# Fitting a minibinder to a bacterial CDGSH iron-sulfur protein

A surface that mixes charged side chains, exposed backbone and nonpolar patches poses a chemical problem: a binder must cover the greasy parts while compensating the polar groups for the water they lose. This site on a bacterial CDGSH iron-sulfur domain-containing protein was such a surface.

Target sequence: MANEVTAREDGPYLVPGTATYTDADGNEQTTSGSMMALCRCGQSSNKPFCDGTHRKVDFKAPAITLKLNEA

Starting minibinder, 80 residues: SLHVRGGVITLGAKGVTPRELPNYLQEIVVALDLHDDIRMVILFVRKSKLVERHIRKFRKVLKNYPIDGEPPKLIVKYVN

Co-folded model of the target and the binder:
Amino acid sequence: MANEVTAREDGPYLVPGTATYTDADGNEQTTSGSMMALCRCGQSSNKPFCDGTHRKVDFKAPAITLKLNEA
Amino acid sequence: SLHVRGGVITLGAKGVTPRELPNYLQEIVVALDLHDDIRMVILFVRKSKLVERHIRKFRKVLKNYPIDGEPPKLIVKYVN
């Protein structure tokens, strides 16, 4: 299904699909939509998810696409 | 469902529950990252103290995505 992870230029990792996780309150959550944006800059207030802080801190990093191999 | 058209993101014409909202807000951040022309976000949500807290945090997120020095306008429509 998901076969590529895109690290955006100066931005987050974009991961296709949805994920189930346990939040800080111990509740099970499932992400919405077809993509997740994960923090790359290390400064999000909502880790592991991007909250746009990479723009505030002027984070710099190249765009790279990772094609995932079968596990 | 989330719609993106003409610089406007619209979420939840039928109303989003308080438990659903954080995950949809994360989906909106994906859209804000992918689209450089978002000037308005419209949310149809059920009113609750939990939803109001999420909206307050989300207003801070929108400050990271300005157009011409202004964050996107956030319009919240409370539905039952």
């Amino acid at each position: 299904m998901a076969n590529e992870v895109t690290a955006r230029e100066d931005g987050p990792y974009l991961v296709p699909g949805t994920a189930t996780y346990t939040d800080a309150d111990g509740n099970e959550q499932t992400t919405s939509g077809s993509m997740m944006a994960l923090c790359r800059c290390g400064q999000s207030s909502n880790k592991p998810f991007c909250d746009g802080t990479h723009r505030k801190v002027d984070f710099k990093a190249p765009a790279i696409t990772l094609k995932l191999n079968e596990a | 469902s989330l719609h993106v058209r003409g610089g406007v993101i619209t979420l939840g014409a039928k109303g989003v529950t308080p438990r659903e909202l954080p995950n949809y807000l994360q989906e909106i951040v994906v859209a804000l990252d992918l689209h450089d022309d978002i000037r308005m976000v419209i949310l149809f949500v059920r009113k609750s103290k939990l939803v109001e807290r999420h909206i307050r945090k989300f207003r801070k997120v929108l400050k990271n995505y300005p157009i011409d020095g202004e964050p996107p306008k956030l319009i919240v429509k409370y539905v039952n």

All structures and binding effects described here were predicted, and none was measured.

In the starting model, the binder's first helix supplied most of the interface, while its second helix and the following loop met target Asp51, Gly52 and Arg55. A script made each candidate by changing the current lead, meaning the best binder so far.

## The polar contacts of the helices

The first candidate combined N23S and N64Q. Binder Asn23 had hydrogen-bonded to target Tyr21, Gln29 and the Thr30 backbone, and binder Asn64 to the backbone of target Asp51. The result was predicted to be a poorer binder than the start. Of those bonds, only the one to Thr30 survived, although binder Gln64 reached target Arg55 and Lys56. Either change could have been responsible.

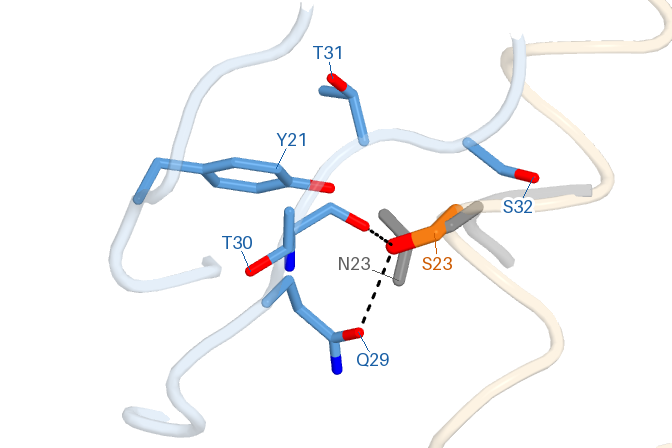
N23S beside target Tyr21, Gln29 and Thr30, with the old side chain gray, the new one orange and target residues blue. Only one of the repeated predictions is pictured each time, with dashes for its possible hydrogen bonds; some don't hold up in repeat predictions, and the text doesn't count them.

Next came D33N with Y78F. Binder Asp33 had formed a salt bridge with target Arg8 and rested against Pro12; Tyr78, on a binder strand, had no steady target contact. The predicted effect was stronger binding, and this became the current lead. Binder Asn33 kept a backbone hydrogen bond to Arg8 but lost the salt bridge, and binder Glu27 lost its bond to target Ser32. These losses did not explain the gain, and neither change could be credited alone.

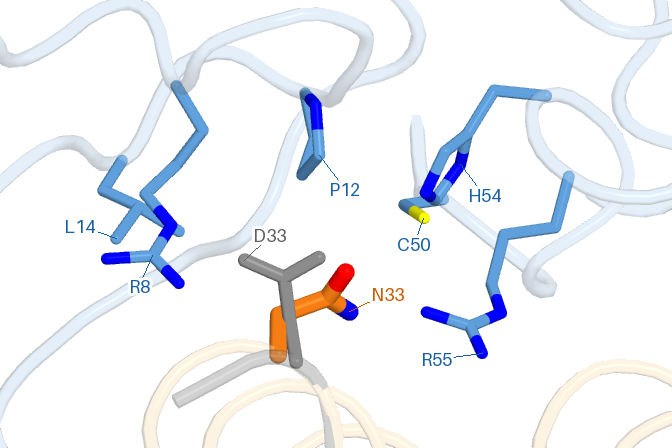
D33N near target Arg8, Pro12, His54 and Arg55.

M40E replaced a methionine on a binder strand that made no lasting contact with the target. It likely left complex formation about unaffected and was not kept. The glutamate also found no partner, although binder Asn23 and Glu27 gained hydrogen bonds to target Ser32.

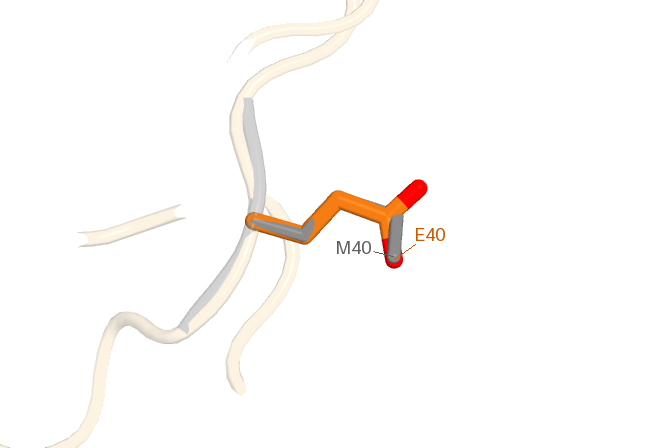
M40E, with no target residue close enough to draw.

N64Q and Y65H altered the end of the second helix and the adjoining loop. Binder Asn64 had bonded to the target's Asp51 backbone, and binder Tyr65 had lain against target Gly52 and Arg55. Predicted affinity decreased sharply. The binder could not be placed reliably, so the cause remained uncertain, though histidine offers less packing surface than tyrosine.

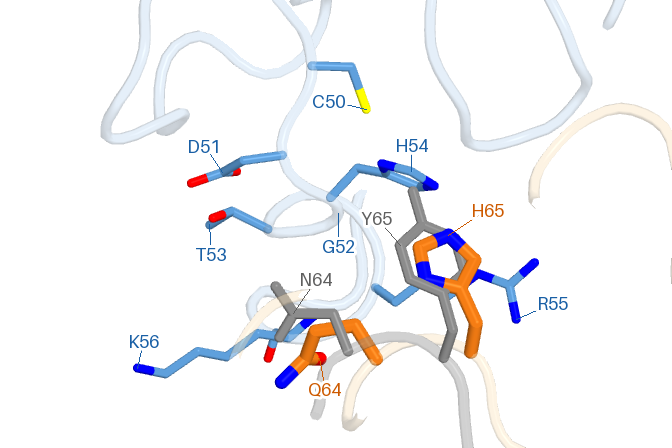
N64Q and Y65H near target Asp51, Gly52 and Arg55.

## The packing surface and its rim

Q26A, E27N and V29L all fell in the first helix. Binder Gln26 had touched target Phe49, binder Glu27 target Ser32 and Gly33, and binder Val29 target Cys50. Judged against the current lead, the predicted effect was a large reduction in binding. The alanine lost contact and the asparagine only grazed the target, while the leucine reached Cys50 and Asp51. Binder Asn23 also lost its bonds to target Tyr21 and Gln29, suggesting that the helix had shifted.

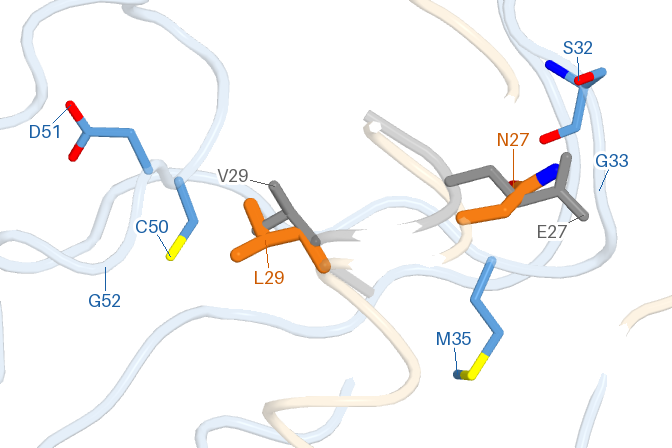
V29L and E27N near target Ser32, Gly33, Cys50 and Asp51.

L34Y was paired with V61T. Binder Leu34 had brushed target Arg8 and Leu14, and Val61, in the binder's second helix, had leaned on target Asp51. The candidate was predicted to be a much poorer binder. The tyrosine only skimmed Leu14, while the threonine added a hydrogen bond to the Asp51 backbone. The contacts did not explain so large a loss, though new polar groups may not repay the cost of shedding water.

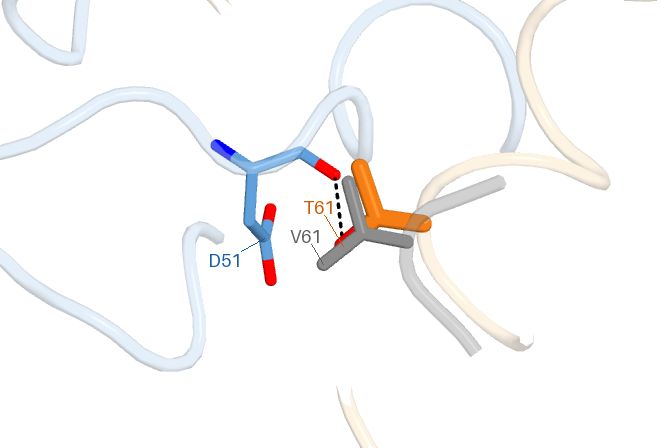
V61T beside target Asp51.

Another candidate carried Y24L, Y65Q and P66L. Binder Tyr24 had covered target Ser32; in the binder's loop, Tyr65 had covered target Gly52 and Arg55, which the neighboring proline lightly touched. Binding was expected to become much weaker. Binder Gln65 hydrogen-bonded to Arg55 but left Gly52, and neither leucine made substantial contact. Despite new bonds from binder Gln26 and Glu27, the loss of aromatic packing and of binder Asn23's bonds to target Tyr21 and Gln29 plausibly dominated.

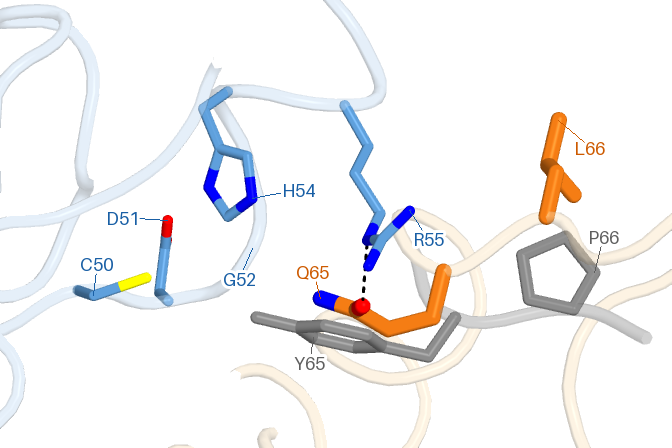
Y65Q and P66L near target Gly52, His54 and Arg55.

Q26F, N33Y and N64A replaced amides that had met, respectively, target Phe49, Arg8 and Pro12, and the stretch around Asp51. Together they were predicted to strongly disfavor complex formation. No dependable bound arrangement emerged. Crowding by the rings and removal of a hydrogen-bonding side chain were both possible causes.

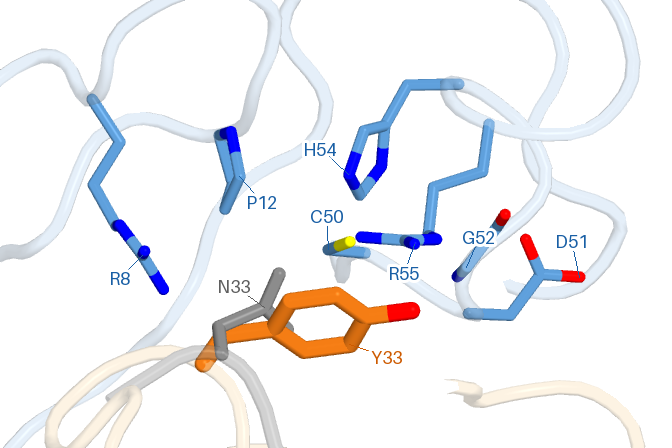
N33Y near target Arg8, Pro12 and His54.

L34F, R53K and V61K followed. Binder Leu34 had lightly touched target Arg8 and Leu14, binder Arg53 had no steady partner, and binder Val61 had contacted target Asp51. Computed affinity decreased greatly. Lysine near an aspartate might have seemed attractive, but there was no trustworthy model of the complex to support that pairing or assign blame.

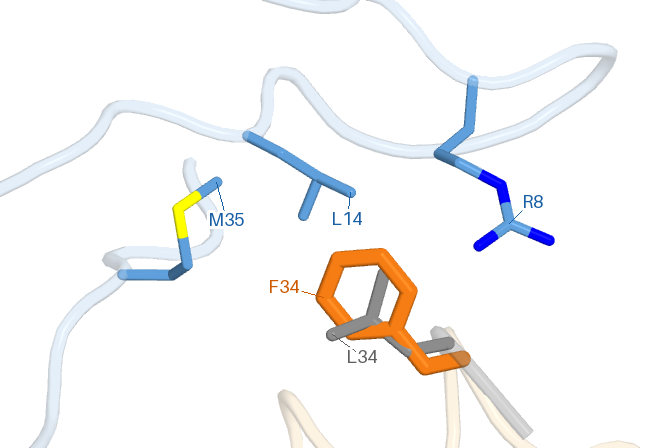
L34F near target Arg8, Leu14 and Met35.

Y24L and V29F removed one ring from the first helix and added another, at positions that had touched target Ser32 and Cys50, respectively. The modelled effect on binding was a large reduction. The binder's placement became uncertain; perhaps phenylalanine needed more room than the valine site offered.

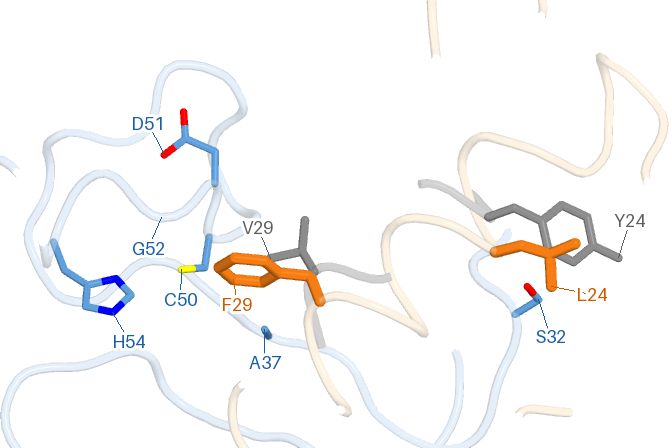
V29F and Y24L near target Ser32, Ala37 and Cys50.

E27R, V30L and Y65N came together. Binder Val30 had nestled against target Met35, Met36 and Ala37, binder Glu27 against target Ser32 and Gly33, and binder Tyr65 against target Gly52 and Arg55. The prediction was a far poorer binder than the current lead. Without a credible docked structure, the charge reversal, altered branching and lost ring could not be disentangled.

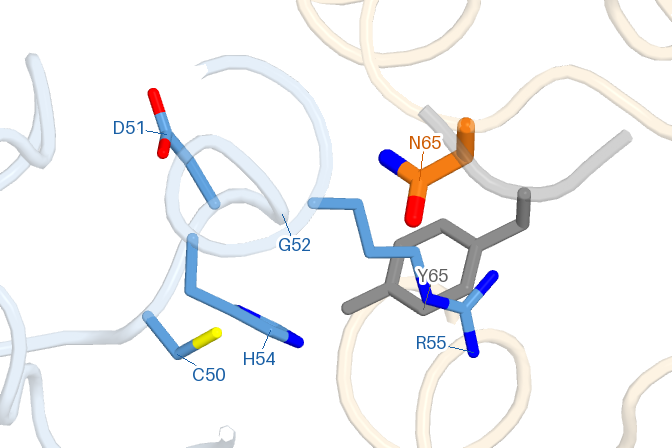
Y65N near target Asp51, Gly52 and Arg55.

E27T and V30I again changed the glutamate beside target Ser32 and Gly33 and the valine on target Met35 through Ala37. The predicted effect was much weaker binding. Binder Thr27 hydrogen-bonded to Ser32 but lost the packing there, as did binder Tyr24. Binder Ile30 kept the valine's partners, so its extra bulk or the shorter threonine may have loosened the neighboring fit.

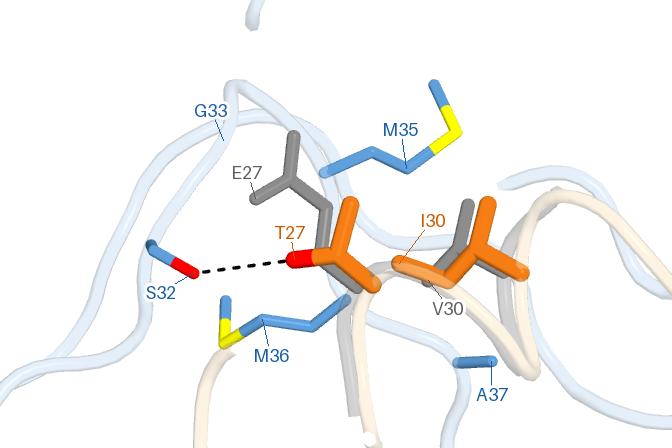
V30I and E27T near target Ser32, Gly33, Met35, Met36 and Ala37.

## Around target Arg8 and Arg55

N64Q then appeared alone. Binder Asn64 had bonded to the backbone of target Asp51 and contacted Gly52 and Arg55. The change was predicted to disfavor complex formation. Glutamine bonded to the backbone of target Lys56 instead, suggesting that its extra methylene carried the amide past a better partner. The steeper decline when Y65H accompanied it implied that the histidine had added a cost of its own.

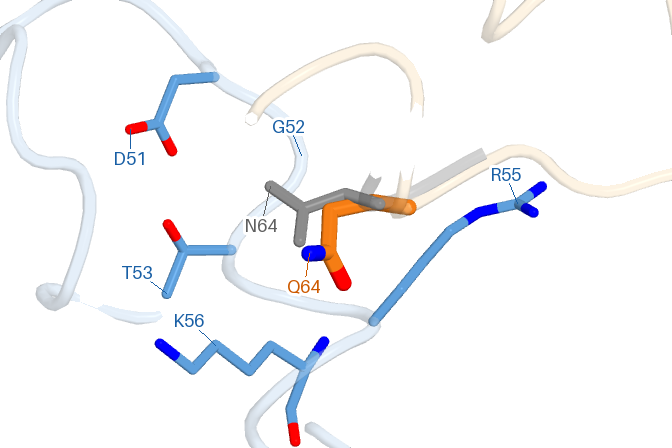
N64Q near target Asp51, Gly52, Arg55 and Lys56.

N33E was combined with M40E and L50R. Binder Asn33 had touched target Pro12 and bonded through its backbone to target Arg8; binder Met40 and Leu50 had no steady target contacts. Predicted affinity increased, and all three changes entered the current lead. Binder Glu33 added salt bridges with target Arg8 and Arg55 and a hydrogen bond to His54, while the other new residues stayed off the interface. Binder Asn23 and Glu27 also gained bonds to target Ser32. A long acidic side chain plausibly suited this basic patch, although this candidate did not isolate it.

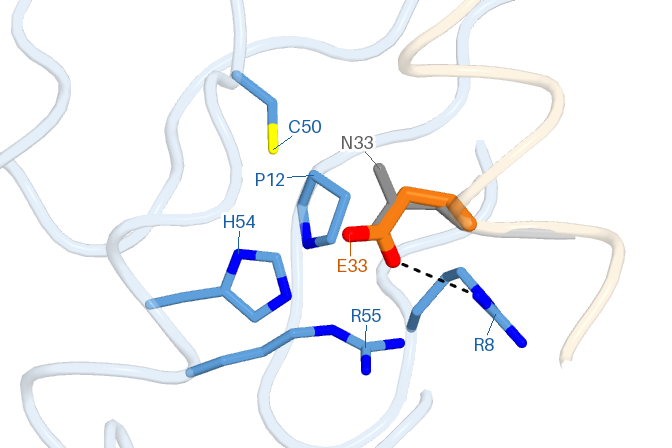
N33E near target Arg8, Pro12, His54 and Arg55.

E33Q exchanged the carboxylate that had engaged target Arg8, His54 and Arg55 for an amide of similar size. Against the current lead, the expected effect was a reduction in binding. Glutamine kept the backbone bond and the packing on target Pro12, but lost the salt bridges and the His54 bond. Charge therefore seemed useful at glutamate's reach, even though the shorter aspartate had earlier appeared dispensable.

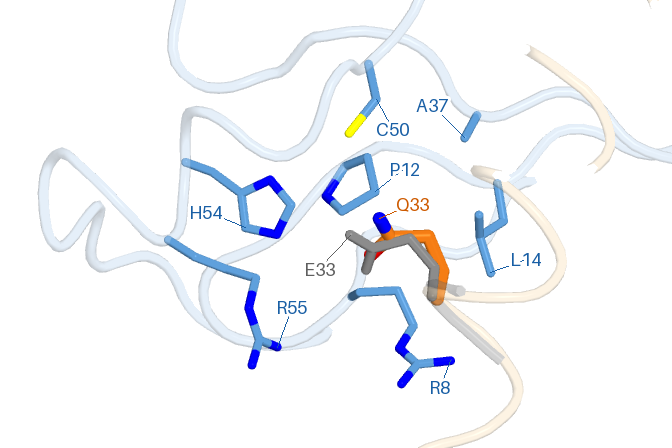
E33Q near target Arg8, Pro12, His54 and Arg55.

## The edge near target Ser32 and the supporting scaffold

E27K reversed the charge of binder Glu27, which had hydrogen-bonded to target Ser32 and lain against Ser32 and Gly33. This candidate was predicted to be a poorer binder. Lysine held on to Ser32 but left Gly33, and binder Asn23 lost its bonds to target Tyr21, Gln29 and Ser32. The cost may thus have arisen partly one helical turn away.

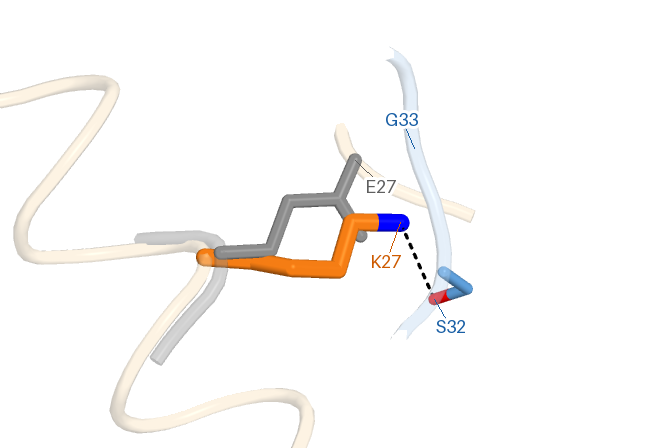
E27K beside target Ser32 and Gly33.

G12H added a side chain at binder Gly12, a strand position without steady target contact. Binding was predicted to get stronger, and this became the current lead. The histidine made no lasting contact either. However, binder Arg19 now met target Asn27 and Gln29, and binder Gln26 bonded to the target's Cys50 backbone, while binder Asn23 lost its backbone bond to target Ser32. The benefit was presumably indirect, perhaps because replacing a flexible glycine steadied the fold.

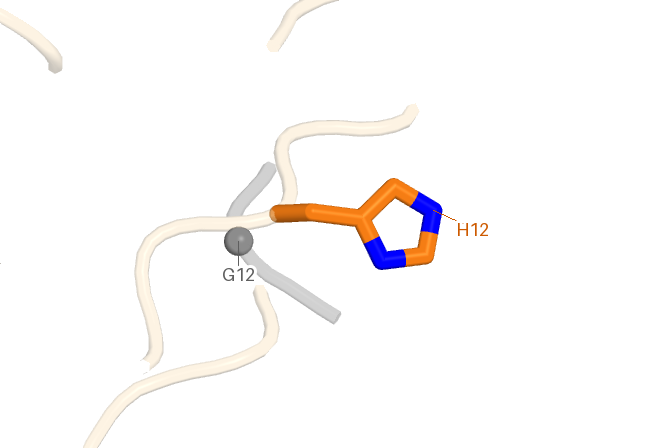
G12H, with no target residue near enough to show.

N23Q and V61T changed the asparagine bonded to target Tyr21, Gln29 and Thr30 and the valine resting on target Asp51. The pair was predicted to disfavor complex formation. Binder Gln23 kept only the Tyr21 hydrogen bond, binder Arg19 lost its contacts, and the threonine still touched Asp51. The longer amide probably fitted this polar cluster less well, though V61T may have contributed.

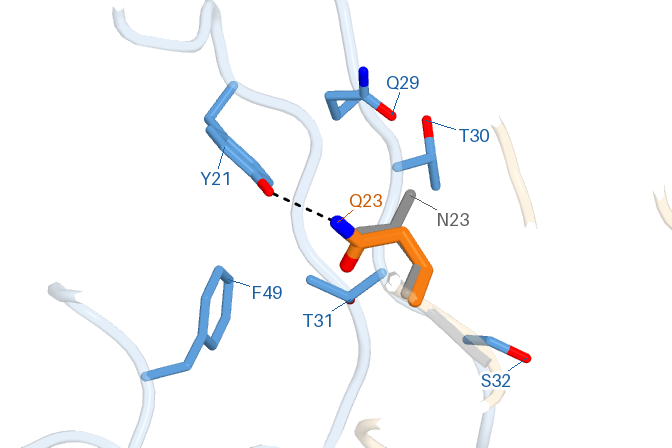
N23Q near target Tyr21, Gln29, Thr30 and Thr31.

## The whole interface

The best design was the lead produced by G12H. It differed from the start by G12H, D33E, M40E, L50R and Y78F, and it was predicted to bind far better, with a confidently modelled interface.

Final sequence: SLHVRGGVITLHAKGVTPRELPNYLQEIVVALELHDDIREVILFVRKSKRVERHIRKFRKVLKNYPIDGEPPKLIVKFVN

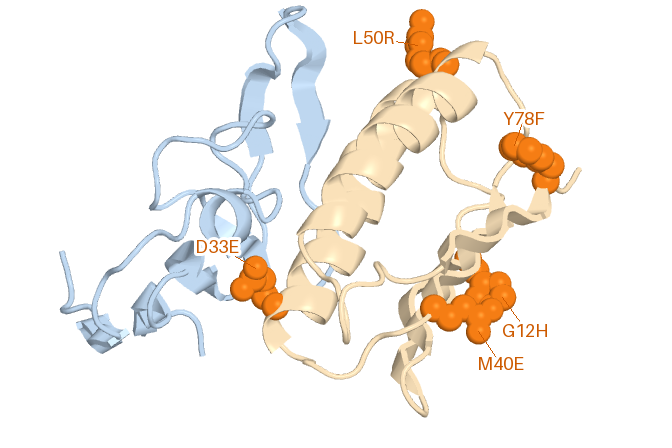
The final complex, with the target pale blue, the binder pale orange and side chains that differ from the start as orange spheres.

The predictions favored polar side chains of well-matched length. These were glutamate at binder position 33, facing target Arg8 and His54; asparagine at 23, facing target Tyr21, Gln29 and Thr30; and asparagine at 64, facing the target's Asp51 backbone. Glutamate was also preferred at binder position 27, beside target Ser32. Single changes supported the choices at 27, 33 and 64, as well as histidine over glycine at 12, away from the interface.

For packing, the predictions favored keeping compact valines at binder positions 29, 30 and 61, tyrosines at 24 and 65, and glutamine at 26 against target Phe49, although this evidence came only from combined changes. They argued against enlarging those valines or making position 61 polar, removing the tyrosine rings, resizing the asparagines, neutralizing binder Glu33, or placing a positive charge at binder position 27.